The most distinctive residue of this site is the target's own last one, an isoleucine that offers a greasy contact at the very end of the chain. Around it lie an exposed strand edge, a proline and a mix of charged side chains. The target is the HTH LytTR-type domain-containing protein from Tetragenococcus osmophilus, and the binder is an 87-residue minibinder. All structures and binding effects here are computed from models; none has been tested by experiment.

Target sequence: MIMVNMEEILAIEASKGVTKIYTKTKTYQTQTSLTYWQQKLDKQMFMRVHRSFVVKIDEIQEIQPWFNHTYRLTLTGDLKIPVSRSYLKSFREKVGI

Starting binder sequence: EELERILEKLRDYPERKKEVVVRVEPSKKRGKIYYAKFYFENGNFATYRIRATKKGRFFLAEVDVFDKEGNFLRELFVILRMVRRRR

Here is the predicted structure of the unmutated complex.
Amino acid sequence: MIMVNMEEILAIEASKGVTKIYTKTKTYQTQTSLTYWQQKLDKQMFMRVHRSFVVKIDEIQEIQPWFNHTYRLTLTGDLKIPVSRSYLKSFREKVGI
Amino acid sequence: EELERILEKLRDYPERKKEVVVRVEPSKKRGKIYYAKFYFENGNFATYRIRATKKGRFFLAEVDVFDKEGNFLRELFVILRMVRRRR
Repeated sequence: MIMVNMEEILAIEASKGVTKIYTKTKTYQTQTSLTYWQQKLDKQMFMRVHRSFVVKIDEIQEIQPWFNHTYRLTLTGDLKIPVSRSYLKSFREKVGI
Repeated sequence: EELERILEKLRDYPERKKEVVVRVEPSKKRGKIYYAKFYFENGNFATYRIRATKKGRFFLAEVDVFDKEGNFLRELFVILRMVRRRR
């Protein structure tokens, strides 16, 4: 069991049967699903941008156009997160691009 | 004022790209959009179109980067969180 401060969370990644929680200080691993985290986290603060990634919106620092008309995000701590095609419309609407 | 703070934060951004800002053209505001142009030591330059979000929690800068001959190199968006610094 791990206790993670929501204010410290940068992004959450689903990776090969584990879920990685990226924070400002360290990365935690848990067996709970990405969908569980998506439901638990405040939808005003977090959004899914890829089948494997949920990000905290306020931690996004840079948005780079990427291959195949997608984006690559840079978050706090130089964390790089892709925005996949399925999420482009919702992402653009949320950040205002 | 607000524009000067925006310009200051934009100067700090190139450090992650290892590009040094050597010249900034006079900036202007037209409606709700701030415009700026930065020149870098390597000869590249970037144009910035900066606007506040609807919620006013941050500014969004649309950045186009060009080489010294004016050829387009890349585009990116930079998020400037002025209000978050007081948290």

In the starting model, binder strand residues F77 and I79 pair backbone to backbone with target I63 and Q61. Binder L60 packs against target I97, the terminal isoleucine, and binder R51 and R81 bond to target backbone. Each trial below is compared with the current lead, the best design so far.

## Trial 1

The variant with Y to R at position 13, F to Y at position 77 and V to I at position 78 shows improved predicted binding to the target, and becomes the current lead. In a binder loop, Y13 hydrogen-bonds to target E62; R13 forms a salt bridge with E62 and bonds to the backbone of Q61. Y77 keeps F77's strand pairing with I63 and its packing on I63 and I97, while position 78 stays at the margin. The new charge pairing at position 13 may help, though the mutations are not separated.

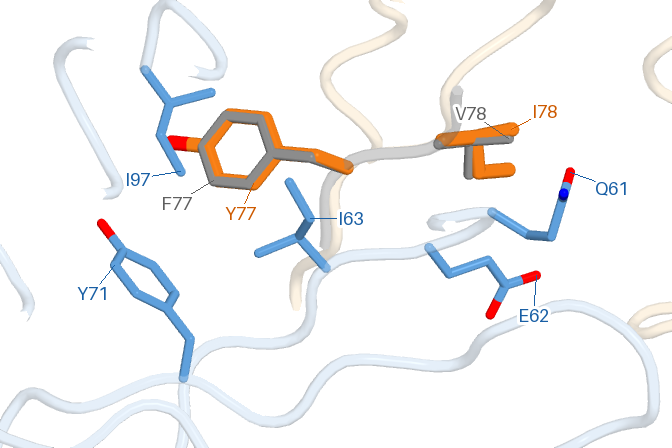
F to Y at position 77 and V to I at position 78 near target Q61, E62, I63, Y71 and I97, with old side chains gray, new ones orange and the target blue. These views use one predicted model apiece and draw its polar contacts as dashes; the text follows the consensus of the predictions, so the two can differ.

## Trial 2

This trial looks at R to H at position 16 and L to I at position 76. Predicted call: reduces binding, by a large margin; the lead stands. In the lead, loop residue R16 forms a salt bridge with target E62, and strand residue L76 packs on Q64. The variant's modeled placement is too uncertain to read new contacts. Histidine is a less dependable positive charge than arginine, which may matter, but L76I could equally be responsible.

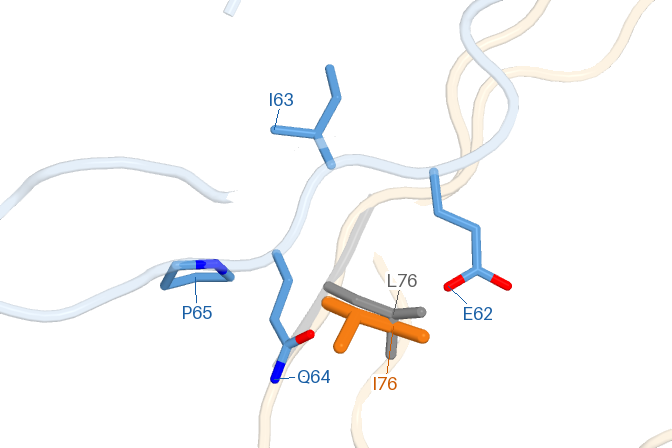
L to I at position 76 near target E62, I63, Q64 and P65.

## Trial 3

The mutations are R to K at position 13, R to L at position 51, L to M at position 76 and I to K at position 78. It seems that this variant binds the target less strongly than the current lead, in prediction, and it is dropped. K78 gains a salt bridge with target E62, but K13 loses R13's contacts with Q61 and E62, and L51 loses R51's bond to the G96 backbone. M76 makes only marginal contacts, the binder shifts, and R81 loses its bond to the I57 backbone. One new charge pair probably does not repay these losses.

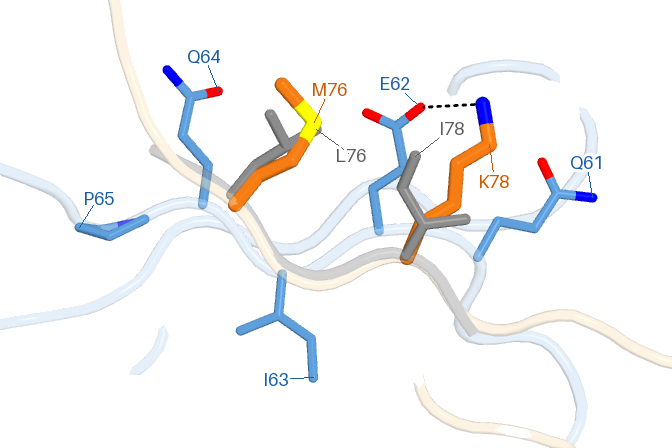
L to M at position 76 and I to K at position 78 near target Q61, E62, I63, Q64 and P65.

## Trial 4

R to Y at position 16, E to D at position 75 and I to L at position 79 are together expected to leave binding about as it is, and the lead is kept. Y16 gives up the salt bridge with target E62, and D75 still packs on P65. In the strand, L79 keeps its backbone pairing with Q61 and its packing on I60, and adds I63. Binder R81, however, loses its bonds to the backbone of I57, D58 and I60. Gains and losses may roughly cancel.

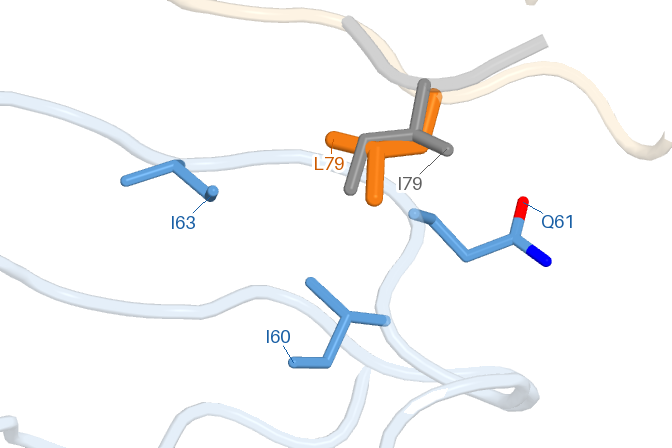
I to L at position 79 near target I60, Q61 and I63.

## Trial 5

It is E to I at position 15 and R to T at position 51 whose predicted consequences are reported here: binding worsens greatly, and the lead is unchanged. In the lead, loop residue E15 packs on target Q61, and strand residue R51 bonds to the G96 backbone. The variant has no dependable modeled placement, so its contacts cannot be compared. Threonine is much shorter than arginine and may not reach G96, but the two mutations cannot be told apart.

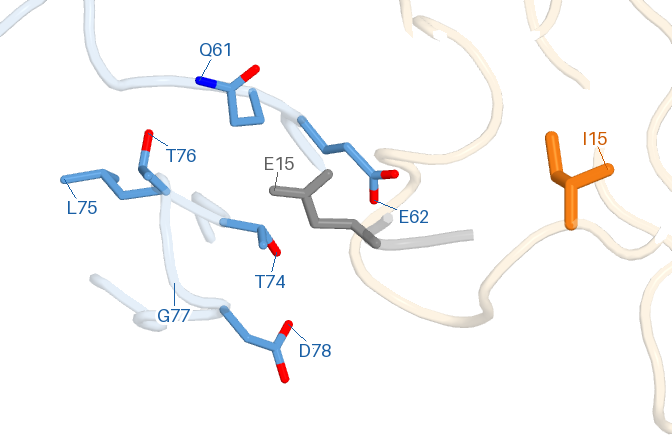
E to I at position 15, laid onto the earlier design's pose, near target Q61, E62, T74, L75, T76, G77 and D78.

## Trial 6

The variant with S to G at position 27, E to F at position 75, Y to F at position 77 and I to L at position 79 shows improved predicted binding, and is the new current lead. G27 touches nothing on the target, as S27 did before it. F75 packs on target P65 in place of a charged side chain, F77 keeps every contact of Y77, and L79 again adds I63. R81 loses its bonds to the I57 and I60 backbone. More nonpolar surface against P65 and I63 may outweigh that loss.

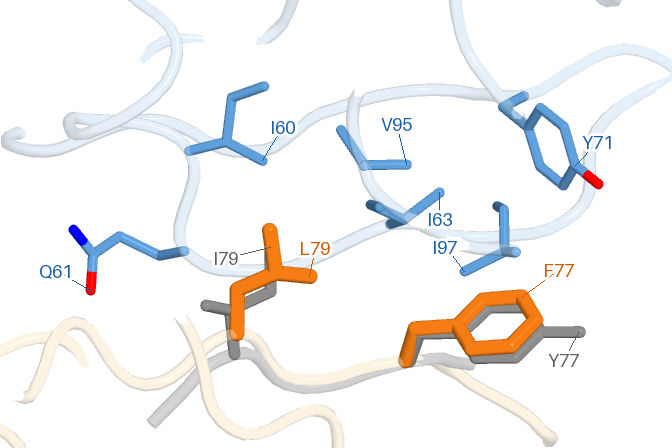
Y to F at position 77 and I to L at position 79 near target I60, Q61, I63, Y71, V95 and I97.

## Trial 7

This trial looks at R to L at position 57, L to F at position 76, L to M at position 79 and R to A at position 81. Predicted call: greatly reduces binding; the lead stays. F76 still packs on target E62, and M79 even adds V95. But L57 loses the loop arginine's bond to the Q44 backbone, and A81 barely reaches D58, which R81 packs against. Losing two arginines beside an acidic residue is a likely cost.

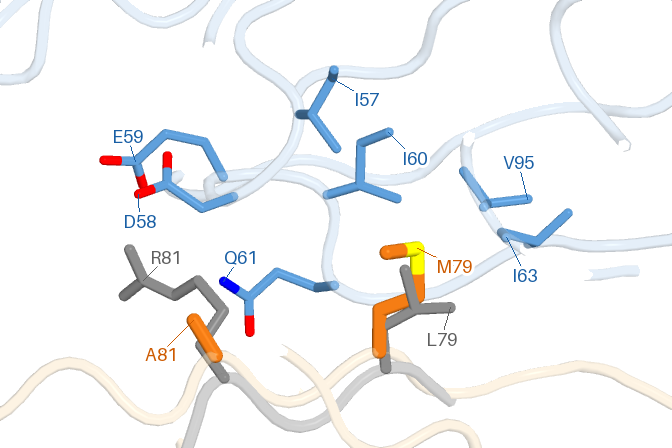
L to M at position 79 and R to A at position 81 near target I57, D58, E59, I60, Q61, I63 and V95.

## Trial 8

The mutations are T to V at position 53, F to Y at position 58, L to V at position 60 and F to N at position 77. It seems that the variant binds far less strongly than the current lead, by prediction, and it is not carried forward. V53 stays marginal, Y58 exchanges packing on target I57 for a hydrogen bond to D58, and V60 still packs on I97. N77 keeps the backbone pairing with I63 but loses the packing on I63 and I97. A polar side chain suits those isoleucines poorly, a plausible part of the drop.

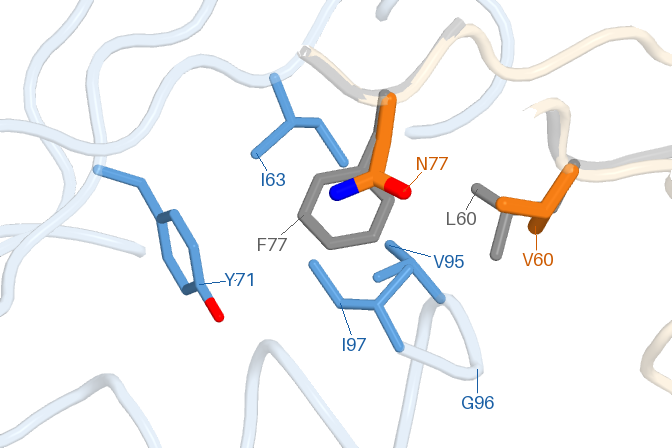
F to N at position 77 and L to V at position 60 near target I63, Y71, V95, G96 and I97.

## Trial 9

V to I at position 22 and L to I at position 60 are together expected to improve binding, and both enter the current lead. Strand residue 22 has no steady target contact before or after. I60 packs on target I97 just as L60 does. The listed contacts therefore do not explain the gain.

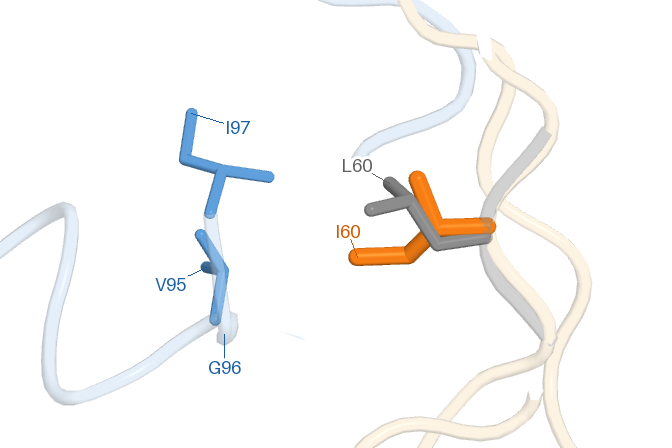
L to I at position 60 near target V95, G96 and I97.

## Trial 10

It is R to K at position 57, I to L at position 60, F to N at position 77 and R to Q at position 81 whose predicted consequences are reported here: binding worsens greatly, and the lead holds. In the lead, R57 bonds to the target's Q44 backbone, packs on I57 and forms a salt bridge with D58, despite the like charge of nearby K94. I60 and F77 pack on I97, and R81 packs on D58. The variant's placement is unreliable, so no replacement contacts can be read; asparagine among isoleucines is again a plausible liability.

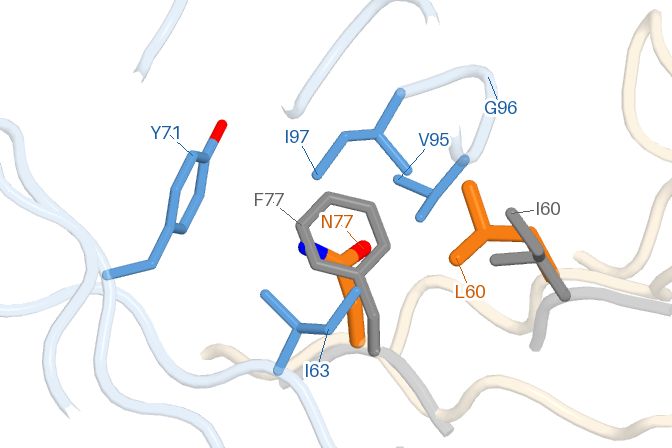
F to N at position 77 and I to L at position 60 near target I63, Y71, V95, G96 and I97.

## Trial 11

The variant with R to K at position 16 and K to L at position 55 shows reduced predicted binding, and is set aside. K16 grazes target E62 much as R16 does. In the loop, L55 gains only faint contact with I57 and K94, while neighboring R57 loses its packing on I57. R13 gains packing on E62 but loses a bond to Q61. The disturbed loop may be the cost.

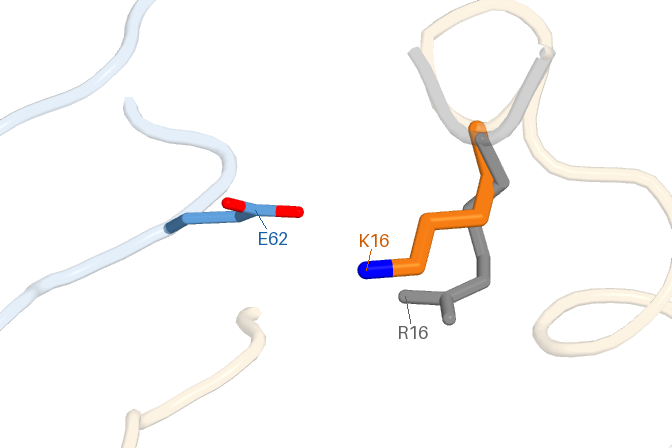
R to K at position 16 near target E62.

## Trial 12

This trial looks at F to L at position 38 and K to L at position 55. Predicted call: reduces binding; the lead remains. Residue 38 touches no target residue in either form. L55 now packs on target K94, and R57 again loses its packing on I57. A nonpolar side chain gains little from a charged lysine, which may be why the added contact does not help.

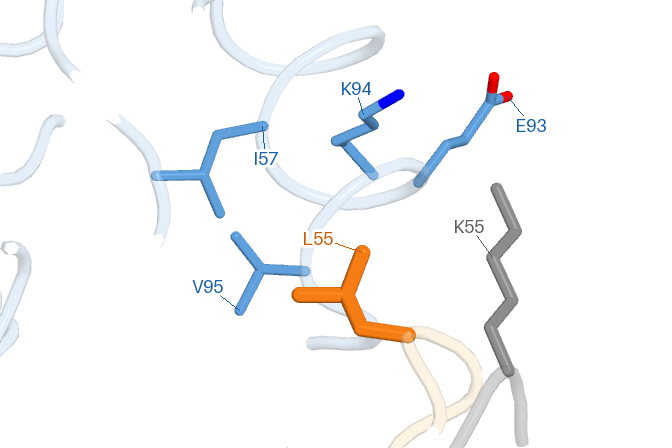
K to L at position 55 near target I57, E93, K94 and V95.

## Trial 13

The mutations are L to V at position 76 and L to F at position 79. It seems that the variant binds far less strongly than the current lead, in prediction, and it is rejected. V76 still packs on target E62. F79 keeps the Q61 pairing and adds packing on Q61 and V95, yet R57 loses its bond to the Q44 backbone and its packing on I57. The bulkier ring may disturb the fit, so more contact at one position need not mean a better interface.

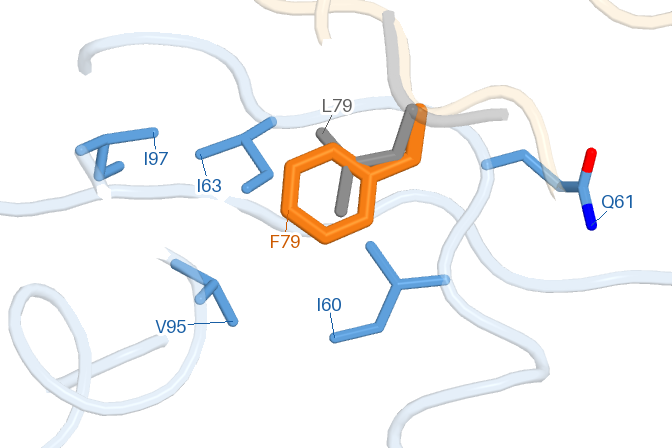
L to F at position 79 near target I60, Q61, I63, V95 and I97.

## Trial 14

D to E at position 12, K to H at position 17 and T to S at position 53 are together expected to leave binding about as it is, and the lead is retained. Positions 12 and 17 have no steady target contact, and S53 touches V95 only lightly. R81 gains a salt bridge with D58, while R13 loses a bond to Q61. Such small, opposing changes fit a near tie.

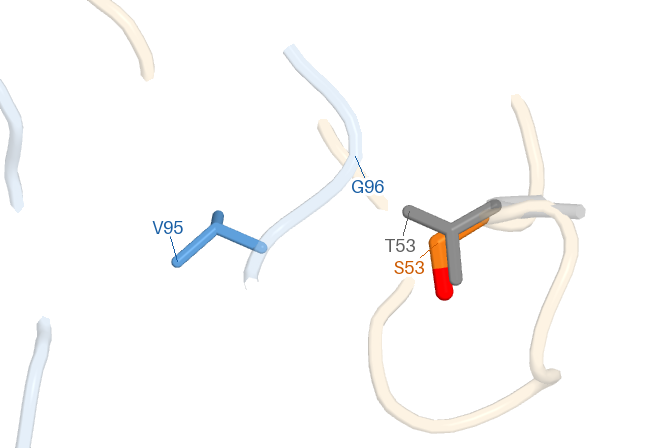
T to S at position 53 near target V95 and G96.

## Trial 15

It is K to R at position 55, L to P at position 76 and F to W at position 77 whose predicted consequences are reported here: binding worsens greatly, and the lead is unchanged. In the lead, K55 has no steady contact, L76 packs on target E62, and F77 pairs with I63 and packs on I63 and I97. The variant cannot be placed with confidence. Proline fits poorly within a strand, a likely problem, though tryptophan's extra bulk could also contribute.

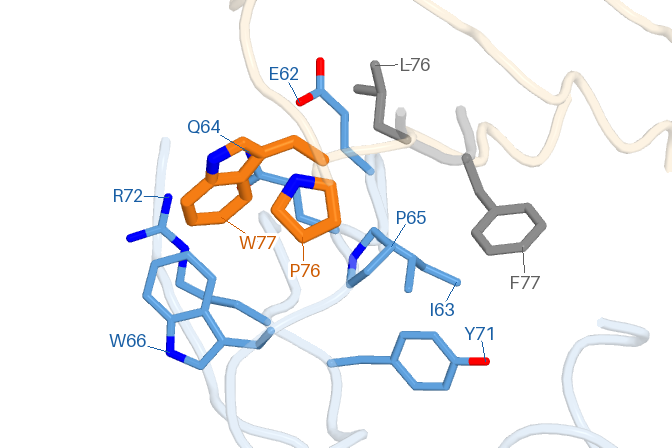
F to W at position 77 and L to P at position 76, laid onto the earlier design's pose, near target E62, I63, Q64, P65, W66, Y71 and R72.

## Trial 16

The variant with I to M at position 60 and F to L at position 77 shows greatly reduced predicted binding, and is not adopted. M60 still packs on target I97. L77 keeps the I63 pairing and packing but loses I97. T53 and K54 gain contacts with G96 as R51 loses its bond there. Leucine lacks phenylalanine's broad ring, which may leave I97 less well covered.

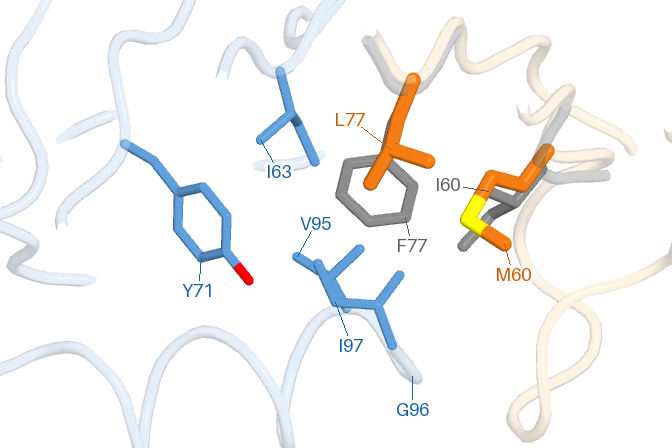
F to L at position 77 and I to M at position 60 near target I63, Y71, V95, G96 and I97.

## Trial 17

This trial looks at R to Y at position 57, I to Y at position 60 and L to F at position 76. Predicted call: greatly reduces binding; the lead stays. Y60 still packs on target I97 and F76 on E62. Y57 makes no steady contact, losing the Q44 bond and the D58 salt bridge. Elsewhere L79 loses its pairing with Q61, and R51 its bond to G96. Replacing a charged arginine beside D58 is a plausible part of the harm.

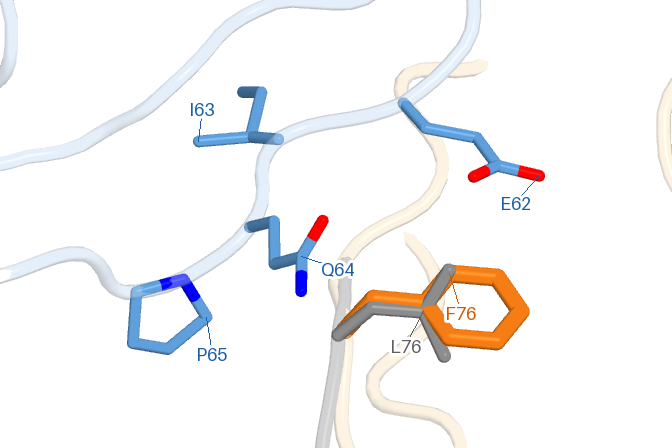
L to F at position 76 near target E62, I63, Q64 and P65.

## Trial 18

The mutations are R to Y at position 13, F to R at position 75, L to V at position 76 and L to F at position 79. It seems that the variant binds far less strongly than the current lead, by prediction, and it is discarded. Y13 keeps a bond to the Q61 backbone, but R75 barely touches target P65, V76 makes only faint contacts, and F79 loses I60. R57 also loses its Q44 bond. A charged side chain suits P65 less well than an aromatic one, a likely contributor.

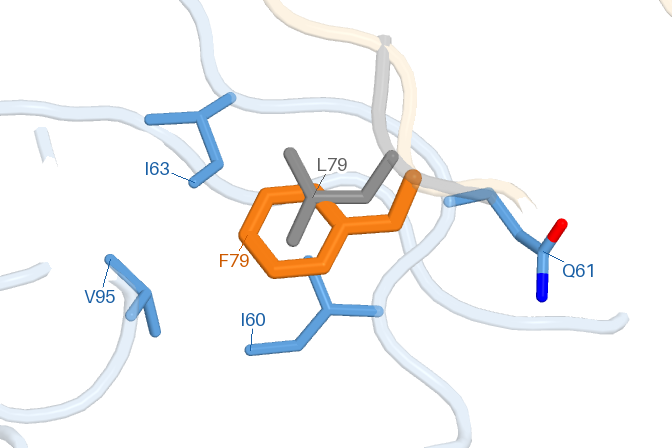
L to F at position 79 near target I60, Q61, I63 and V95.

## Final design and lessons

The best design is the lead set in trial 9, predicted to bind far better than the start.

Final binder sequence: EELERILEKLRDRPERKKEVVIRVEPGKKRGKIYYAKFYFENGNFATYRIRATKKGRFFIAEVDVFDKEGNFLRFLFILLRMVRRRR

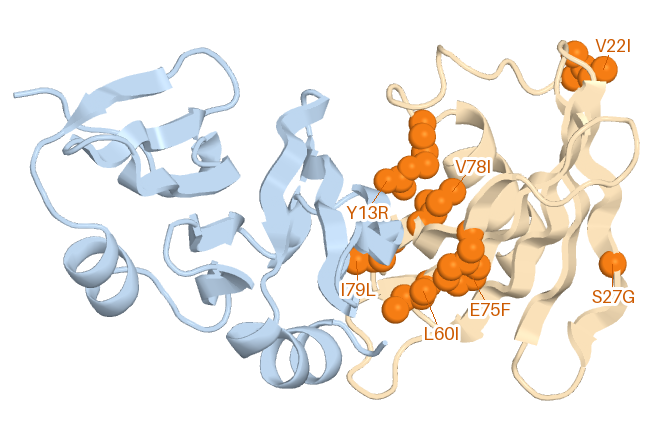
The whole final complex, target pale blue and binder pale orange, with side chains that differ from the start as orange spheres.

The predictions favor a nonpolar strand against the target's I60, I63 and I97. Position 77 wants an aromatic ring of moderate size: F and Y both serve, whereas N, L and W appear only in losing sets. Position 79 accepts I or L, with M and F found only in losing sets. Position 60 favors I, for reasons the contacts leave open. Position 76 is best left as L, since I, M, F, V and P all accompany losses. At position 75, F suits P65, and R is the doubtful choice.

Arginine appears valuable at 13, 51, 57 and 81, where it meets target backbone or the acidic E62 and D58; every later replacement there falls within a losing set. Position 16 is more forgiving, as its salt bridge is lost without a clear penalty in trial 4. Leucine at 55 is best avoided, having accompanied two losses. Because most mutations were tried in groups, these are leanings rather than isolated effects. An added contact, even a salt bridge, is no guarantee of better predicted binding if it costs the contacts around it.